Researcher: The target is ClpS, an adaptor for the Clp protease, from an Acidobacteriota bacterium, and the binder is a nanobody.

Target sequence: MTQTITRKEREDRSLEEKAPLFNVVLLNDDDHSYDYVIEMLQKIFCFSWQQAYDHAVEVDFTGRTILITCGLEEAQFARDQVHSYGVDHRIPHCRGSMSAIIEPAEPSAS

Starting nanobody: QVQLVETGGGLVQPGGSLRLSCTASGFTFELYFMTWYRQAPGKQRELVAVITPDDDKTNYTDSVRGRFTISRDNTKNMVYLQMNSLKPEDTAVYYCNVLFLDSWGQGTQVTVSS

The predicted pose of the binder on its target:
């Protein structure tokens, strides 16, 4: 067993485990109601009603909201769930899901 | 922990003005969006206004746009709501809130009636 090399590789991986996180960001559009957003966020992210409402408020008023910050693979999965959630049947001209993007998160909140 | 204390409510005639104040403590005030909500009797609580941490951008629900102004003072940990041209439908308990912290004060009553 080459413990010296293996331990150095594990230390390097430990430093990489503190490497960058990613934000999953919901983008505003006018084709989805508040009820749709709240229901979607509760189902995909298991948010409480108040958490989902706060996100709906932020995206409506500022154009975007950060839903979660996580590793890249989890972020890609969450984005894909948003993109596949479906139309808002309350809005007759709605043609699809809302949009989410992934962006690098800062190492610490500023 | 997080404490929010709203003041400045009262009884005012239609067309009048009020300025609400909110004193905040227990969190790093300048890092958070601050909001005002209101709740009329028998109604759900609704958003009124929002302001960014750096006092850079504001937004309002349509029914108050042009009449209400949200502002903040990060040195005093205070948020304000200037309410002009008040209407009877503005009658409600007004609450300040910190986005995502789900902490509420007692609110301040605003009553607009002749």
């Amino acid at each position: 067993m080459t413990q010296t090399i293996t331990r150095k590789e594990r230390e390097d991986r430990s430093l990489e485990e503190k490497a960058p996180l990613f934000n999953v960001v919901l983008l505003n559009d006018d084709d989805h109601s508040y009820d749709y957003v709240i229901e979607m966020l509760q189902k995909i992210f298991c948010f409480s009603w108040q958490q989902a409402y706060d996100h709906a408020v932020e995206v409506d008023f500022t154009g975007r909201t950060i839903l979660i910050t996580c590793g890249l693979e989890e972020a890609q999965f969450a984005r894909d769930q948003v993109h596949s959630y479906g139309v808002d049947h309350r809005i007759p001209h709605c043609r699809g899901s809302m949009s989410a993007i992934i962006e690098p998160a800062e190492p610490s909140a500023s | 922990q997080v404490q929010l204390v709203e003041t400045g409510g009262g009884l005012v005639q239609p067309g009048g003005s009020l300025r609400l104040s909110c004193t905040a403590s227990g969190f790093t005030f300048e890092l958070y969006f601050m909001t005002w909500y209101r709740q009329a009797p028998g109604k759900q609580r609704e958003l009124v206004a929002v302001i960014t941490p750096d006092d850079d951008k504001t937004n309002y629900t349509d029914s108050v746009r042009g009449r209400f102004t949200i502002s903040r003072d990060n040195t005093k940990n205070m948020v304000y709501l200037q309410m002009n041209s008040l209407k009877p439908e503005d009658t409600a308990v007004y609450y300040c809130n910190v986005l995502f912290l789900d902490s509420w004060g007692q609110g301040t009553q605003v009553t607009v009636s002749s």

Where is the site?

Modeller: Mainly on the target's helical stretch from Gln50 to Thr62. Binder residues, numbered sequentially along the chain, approach it from all three CDR loops and the framework, where Tyr37 and Leu47 take part. Every structure and outcome here is a computer prediction, not a measurement.

Researcher: The first step mutates the binder's Leu31 to Gln, Leu99 to Phe and Phe100 to Met. Is that an improvement?

Modeller: No, it's predicted to be a large step backward. In CDR3, Leu99 starts out against the target's Asp54 and Glu58, while Phe100 lies on Asp54, His55 and Glu58 and hydrogen-bonds to Asp54 through its backbone. The variant has no reliable placement, so its contacts are unknown.

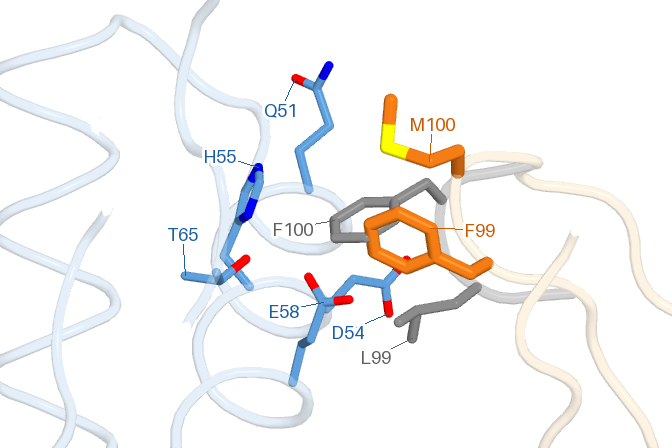
Phe100 to Met and Leu99 to Phe, overlaid on the earlier pose near target Asp54, His55 and Glu58, with old side chains gray, new ones orange and target residues blue. Each close-up shows one of several predicted models, with close polar atoms joined by dashes; the text goes by what most predictions agree on, which may be fewer bonds.

Researcher: Does Leu31 to Asp compromise recognition of the target?

Modeller: No, predicted recognition improves, and this becomes the best design so far. Neither residue at this CDR1 position touches the target consistently, so contacts don't explain the gain. Aspartate may simply suit a position away from the interface.

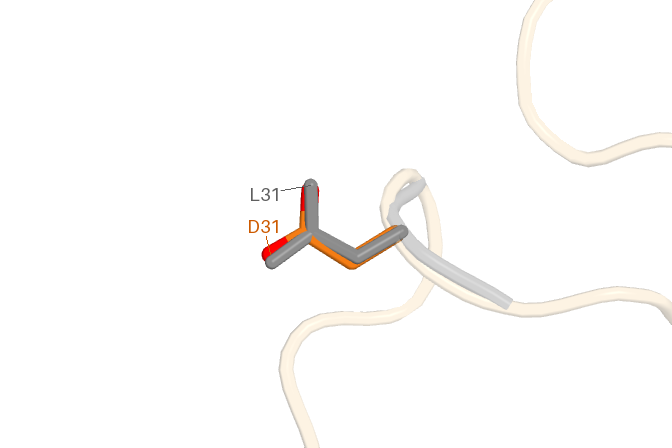
Leu31 to Asp, with the old binder overlaid on the new pose and no target residue close enough to draw.

Researcher: What is the expected outcome of Leu99 to Val with Phe100 to Met?

Modeller: Probably much weaker binding than the best design so far. There, Leu99 rests on the target's Asp54 and Val57. Valine is shorter and methionine lacks the flat ring, so either could loosen CDR3, but the new pose is too uncertain to tell.

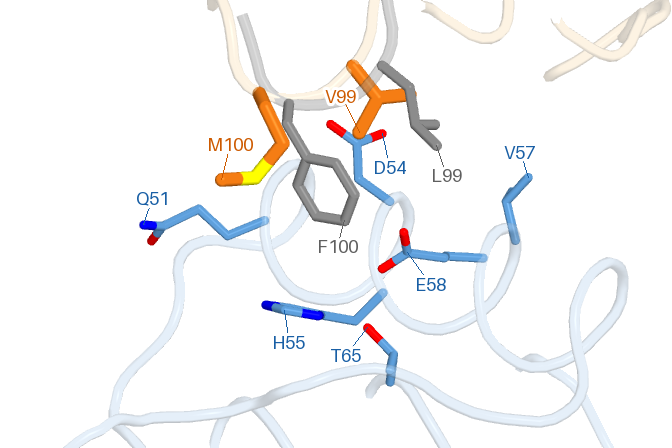
Leu99 to Val and Phe100 to Met, overlaid on the earlier pose near target Asp54, His55, Val57 and Glu58.

Researcher: With Asp55 to Gly and Phe100 to Leu, does the binder hold more tightly or more loosely?

Modeller: More loosely, by prediction, and without a dependable pose. The binder's Asp55, in CDR2, has no lasting target contact to lose. That points toward Phe100, although a glycine could also make its own loop more mobile.

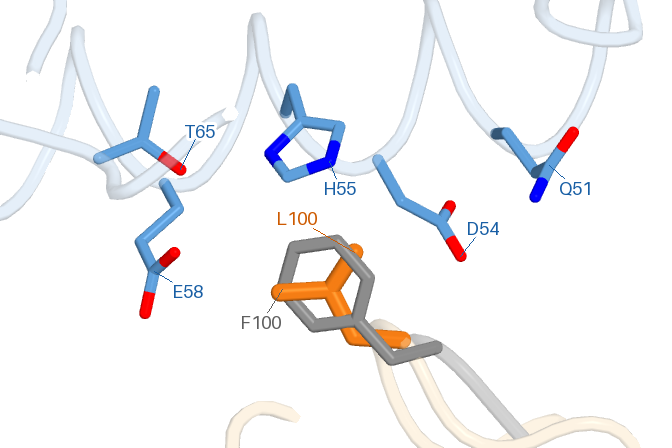
Phe100 to Leu, near target Asp54, His55 and Glu58.

Researcher: Is a variant with Phe33 to Leu, Leu99 to Thr and Phe100 to Met going to bind worse?

Modeller: Yes, far worse in the prediction. Phe33 in CDR1 normally meets the target's Phe61 and Thr62, so this trims hydrophobic side chains at both ends of the interface. No convincing pose emerges, and the effects can't be separated.

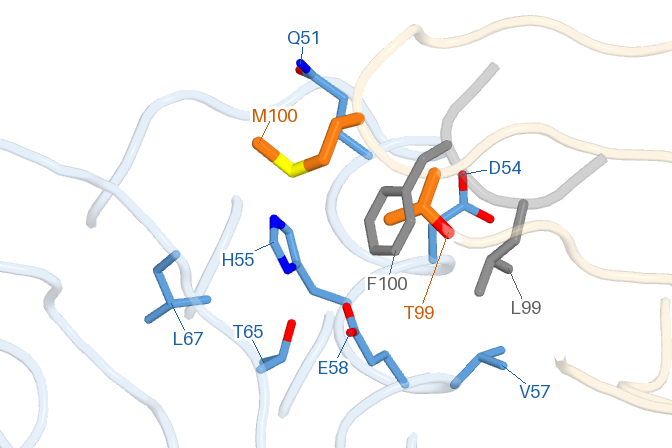
Leu99 to Thr and Phe100 to Met, near target Asp54, His55, Val57 and Glu58.

Researcher: Is Phe100 to Leu alone an improvement?

Modeller: No, it's a predicted step backward, with an uncertain pose. Leucine is hydrophobic too, so that property seems insufficient. I infer that a broad aromatic ring better covers the target's His55 and the carbon portions of Asp54 and Glu58.

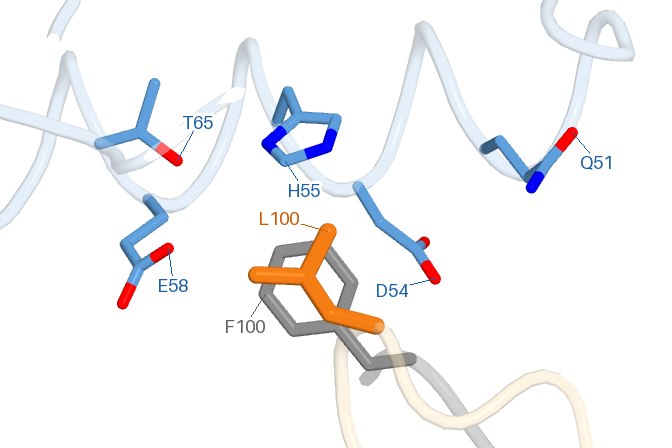
Phe100 to Leu, beside target Asp54, His55 and Glu58.

Researcher: Does Leu99 to Asn compromise recognition?

Modeller: Yes, predicted recognition is badly compromised, and the binder finds no clear position. Asparagine resembles leucine in size but is polar. Burying its amide against the target's Val57 would plausibly cost hydration while offering little nonpolar contact.

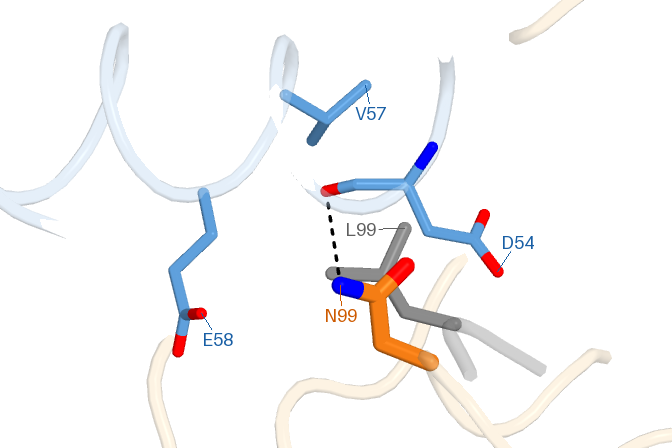
Leu99 to Asn, near target Asp54, Val57 and Glu58.

Researcher: What should we expect from Val50 to Met, Lys57 to Tyr and Phe100 to His?

Modeller: Probably greatly diminished binding. In CDR2, Val50 sits against the target's Phe61 and Lys57 grazes it. Bulkier replacements might crowd that ring, while histidine makes position 100 smaller and more polar. Without a trustworthy pose, these remain guesses.

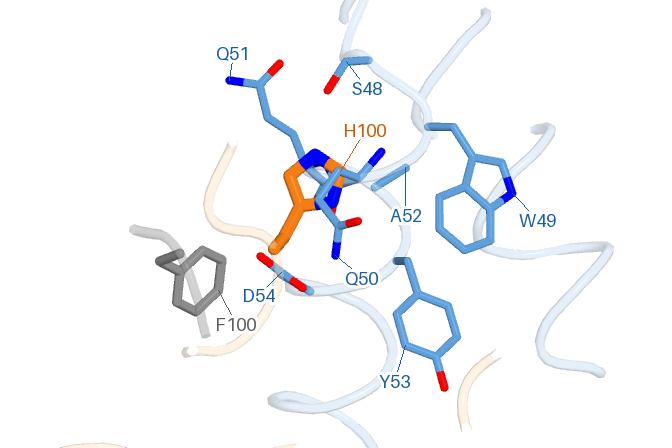
Phe100 to His, overlaid on the earlier pose, with target residues Ser48 through Asp54.

Researcher: Do Tyr32 to Arg, Phe33 to Ile and Phe100 to Leu make binding tighter or looser?

Modeller: Looser, as modelled. Position 32 stays off the target. Ile33 gives up the Phe61 contact and only brushes Glu58 and Thr62. Leu100 keeps the ring's partners and the backbone hydrogen bond, and the binder's Tyr37 gains a bond to Asp54. Touching the same residues needn't mean fitting them equally well.

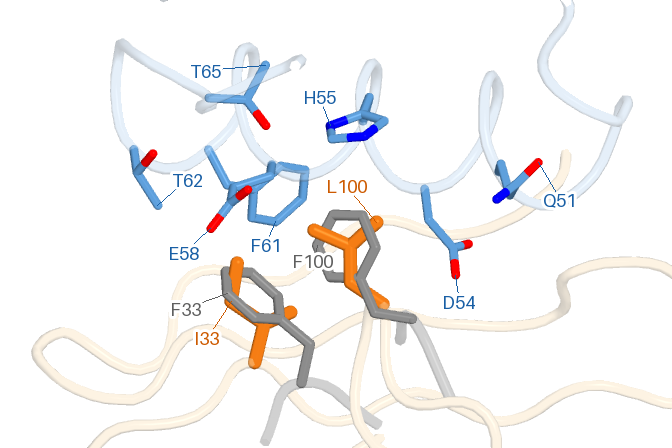
Phe33 to Ile and Phe100 to Leu, with target Asp54, His55, Glu58, Phe61 and Thr62.

Researcher: Is Thr58 to Arg in the binder going to bind worse?

Modeller: No, about equally well in the prediction, so we keep threonine. Both side chains merely skim the target's Phe61, which may explain the tolerance. Neighbouring Lys57 settles closer to that ring without evident benefit.

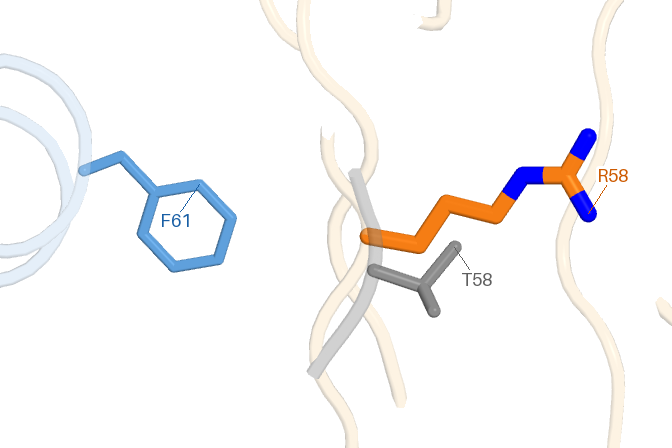
Thr58 to Arg, beside target Phe61.

Researcher: Is Asp31 to Leu with Phe100 to Lys an improvement?

Modeller: No, it's a large predicted setback, with no reliable pose. It undoes the helpful mutation at position 31 and swaps the ring for a flexible, charged chain. Lysine might seem suited to the target's acidic Asp54 and Glu58, but nothing here supports that.

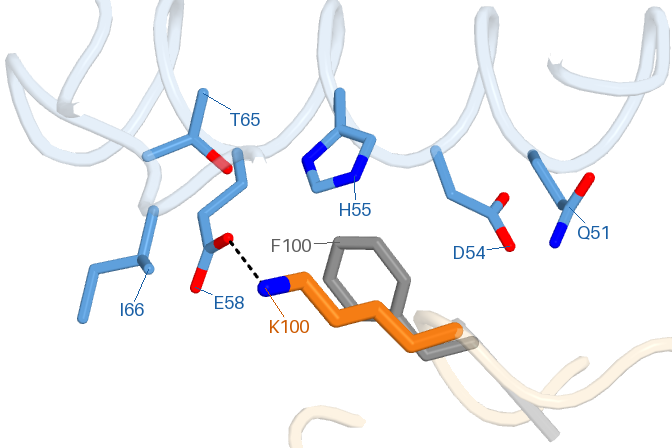
Phe100 to Lys, near target Asp54, His55 and Glu58.

Researcher: Do Phe33 to Ile, Thr52 to Ser and Asn59 to Gln compromise recognition?

Modeller: No, predicted recognition improves, and all three carry forward. Each still contacts the target's Phe61, though position 33 lets go of Thr62. The longer Gln59 hydrogen-bonds to Asp60. The binder's Lys57 now lies on Phe61 and bonds to its backbone, and Val50 reaches the target's Val57. Smaller residues at 33 and 52 may let CDR2 nestle closer, but no single mutation can take the credit.

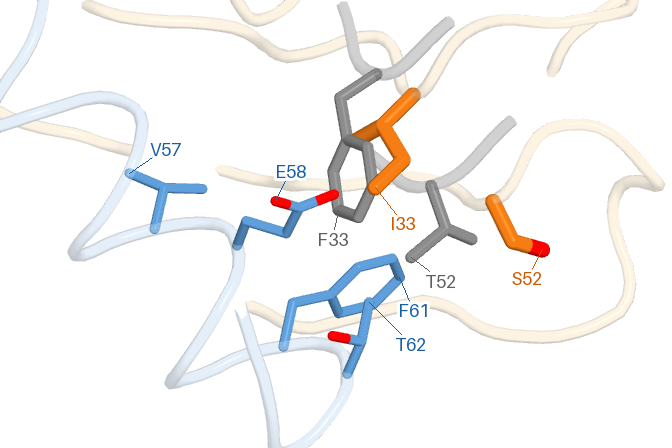
Phe33 to Ile and Thr52 to Ser, near target Val57, Glu58, Phe61 and Thr62.

Researcher: What is the expected outcome of Gln59 to Asn with Phe100 to Lys?

Modeller: Probably much weaker binding. Lys100 forms a salt bridge with the target's Glu58 and still touches Asp54, but loses His55 and the backbone hydrogen bond. Asn59 keeps the Asp60 bond while leaving Phe61. Elsewhere, the binder's Lys57 gains a bond to Asp60's backbone and Arg45 loses one to Gln50. The charge pair apparently can't repay these losses.

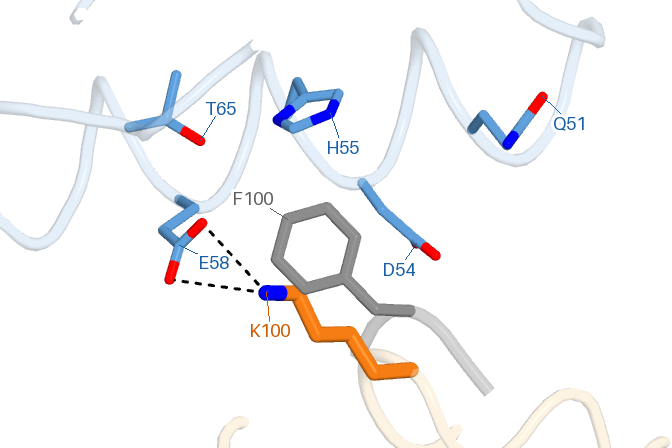
Phe100 to Lys, beside target Asp54, His55 and Glu58.

Researcher: With Val50 to Trp, Ile51 to Leu and Lys57 to Trp, is binding tighter or looser?

Modeller: Much looser, according to the prediction, and the placement is unresolved. Val50 and Lys57 already fit against the target's Phe61, with Ile51 at the fringe. Two tryptophans may be too bulky there, and could disturb the hydrogen bond from Lys57.

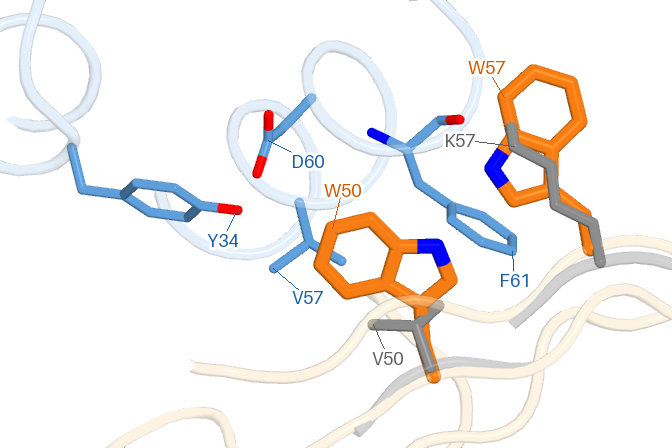
Val50 to Trp and Lys57 to Trp, overlaid on the earlier pose near target Tyr34, Val57, Asp60 and Phe61.

Researcher: Is Val50 to Ile with Asp102 to Tyr going to bind worse?

Modeller: No, it's predicted to bind better, and becomes the best design so far. In CDR3, Asp102 hardly reaches the target's Gln50, whereas Tyr102 spreads over Gln50, Gln51 and Asp54. It also removes a negative charge near Asp54. Ile50 keeps Phe61 but leaves Val57, and the binder's Arg45 and Leu47 lose their contacts with Gln50 and Tyr53 respectively. Tyrosine looks the likelier contributor, though it isn't tested alone.

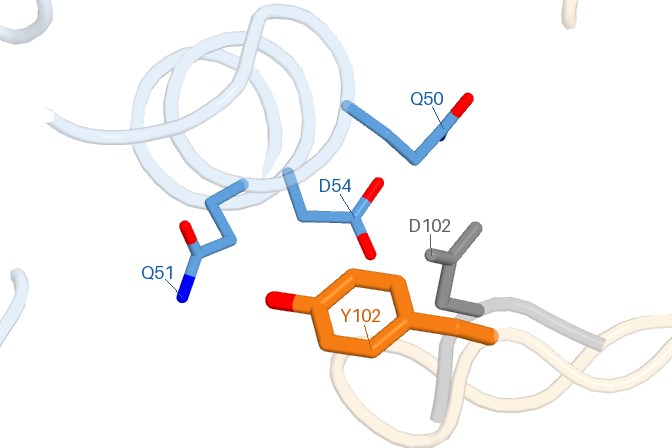
Asp102 to Tyr, with target Gln50, Gln51 and Asp54.

Researcher: Is the combination of Ile50 to Val, Ser52 to Gly and Phe100 to Leu an improvement?

Modeller: No, the prediction is a step backward. Val50 still meets the target's Phe61, but Gly52, lacking a side chain, almost loses it. Leu100 keeps its neighbours without the backbone bond to Asp54, and Tyr102 slips off Gln50. New contacts from Ile33 to Glu58 and Thr62 don't appear to compensate.

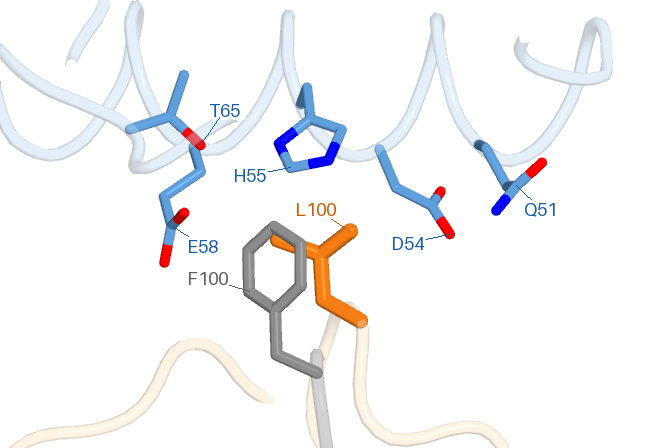
Phe100 to Leu, with the old binder overlaid on the new pose near target Asp54, His55 and Glu58.

Researcher: Does Leu99 to Val compromise recognition?

Modeller: Yes, predicted recognition suffers. Leucine spans the target's Asp54, Val57 and Glu58, while valine reaches only Asp54. Together with the asparagine result, this suggests the position needs both length and nonpolar character.

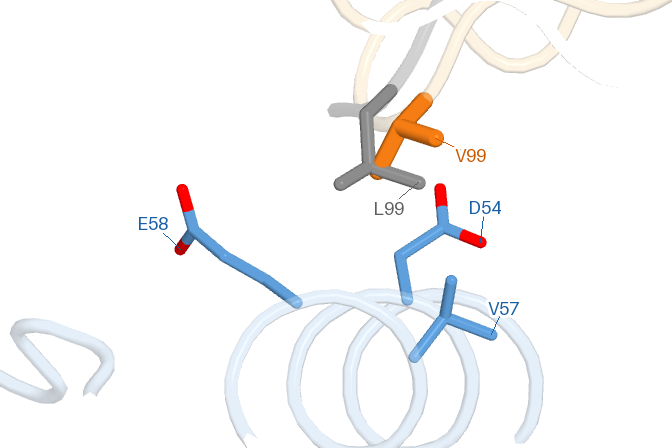
Leu99 to Val, near target Asp54, Val57 and Glu58.

Researcher: What do you expect from Leu99 to Met with Phe100 to Glu?

Modeller: Probably sharply diminished binding, with no credible pose. Methionine is a fairly mild substitute for leucine, but glutamate removes the ring and could repel the target's Asp54 and Glu58. I suspect glutamate more, though the pair doesn't isolate it.

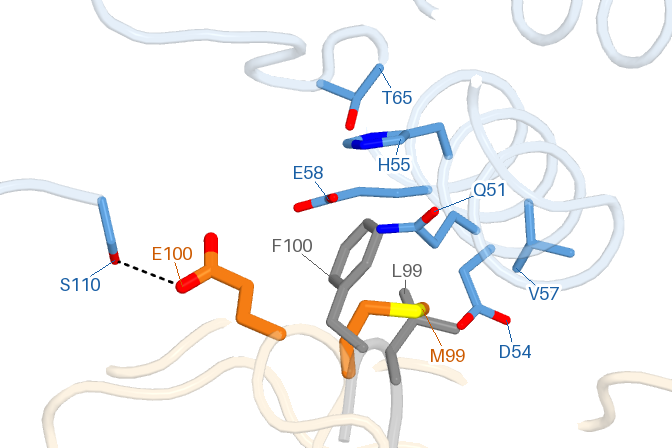
Leu99 to Met and Phe100 to Glu, near target Asp54, His55, Val57 and Glu58.

Researcher: Do Phe100 to Leu and Tyr102 to Pro give tighter or looser binding?

Modeller: Far looser, as computed. Leu100 stays on its three partners but loses the backbone hydrogen bond. Pro102 holds none of tyrosine's contacts and may also constrain the loop. Ile50 gains the target's Val57, seemingly a small return for removing both CDR3 rings.

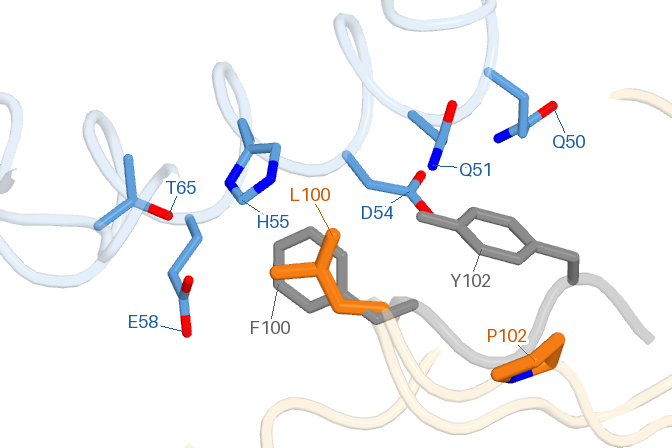
Phe100 to Leu and Tyr102 to Pro, near target Gln50, Gln51, Asp54, His55 and Glu58.

Researcher: Which design is best overall?

Modeller: The one carrying Leu31 to Asp, Phe33 to Ile, Val50 to Ile, Thr52 to Ser, Asn59 to Gln and Asp102 to Tyr. It is predicted to bind far better than the start, with moderate confidence in its interface.

Final sequence: QVQLVETGGGLVQPGGSLRLSCTASGFTFEDYIMTWYRQAPGKQRELVAIISPDDDKTQYTDSVRGRFTISRDNTKNMVYLQMNSLKPEDTAVYYCNVLFLYSWGQGTQVTVSS

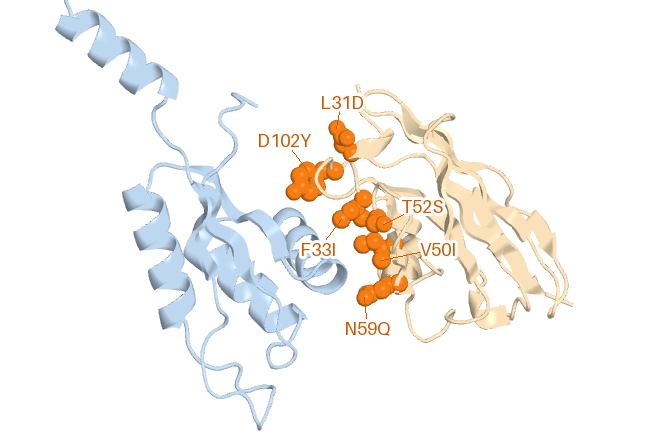
The whole final complex, with the target pale blue, the binder pale orange and side chains that differ from the start as orange spheres.

Researcher: So what does this target want from a binder?

Modeller: The predictions favor close packing in two areas. Around the target's Asp54, they favor the reach of a nonpolar Leu99, an aromatic Phe100 with its backbone bonded to Asp54, and probably Tyr102's ring extending to Gln50 and Gln51. Around the target's Phe61, they favor a cradle of modest side chains, Ile33, Ile50 and Ser52, joined by the longer Lys57 and Gln59, with Lys57 bonding to Phe61's backbone. Framework Tyr37 and Leu47 add contacts with the target's Tyr53 and Val57, and Asp is preferred to Leu at position 31, away from the target.

They argue against shortening Leu99 or making it polar and, less certainly, against bulky residues at binder positions 50 and 57. Above all, they favor keeping Phe100: every variant replacing it is predicted to bind worse, even one that gains a salt bridge.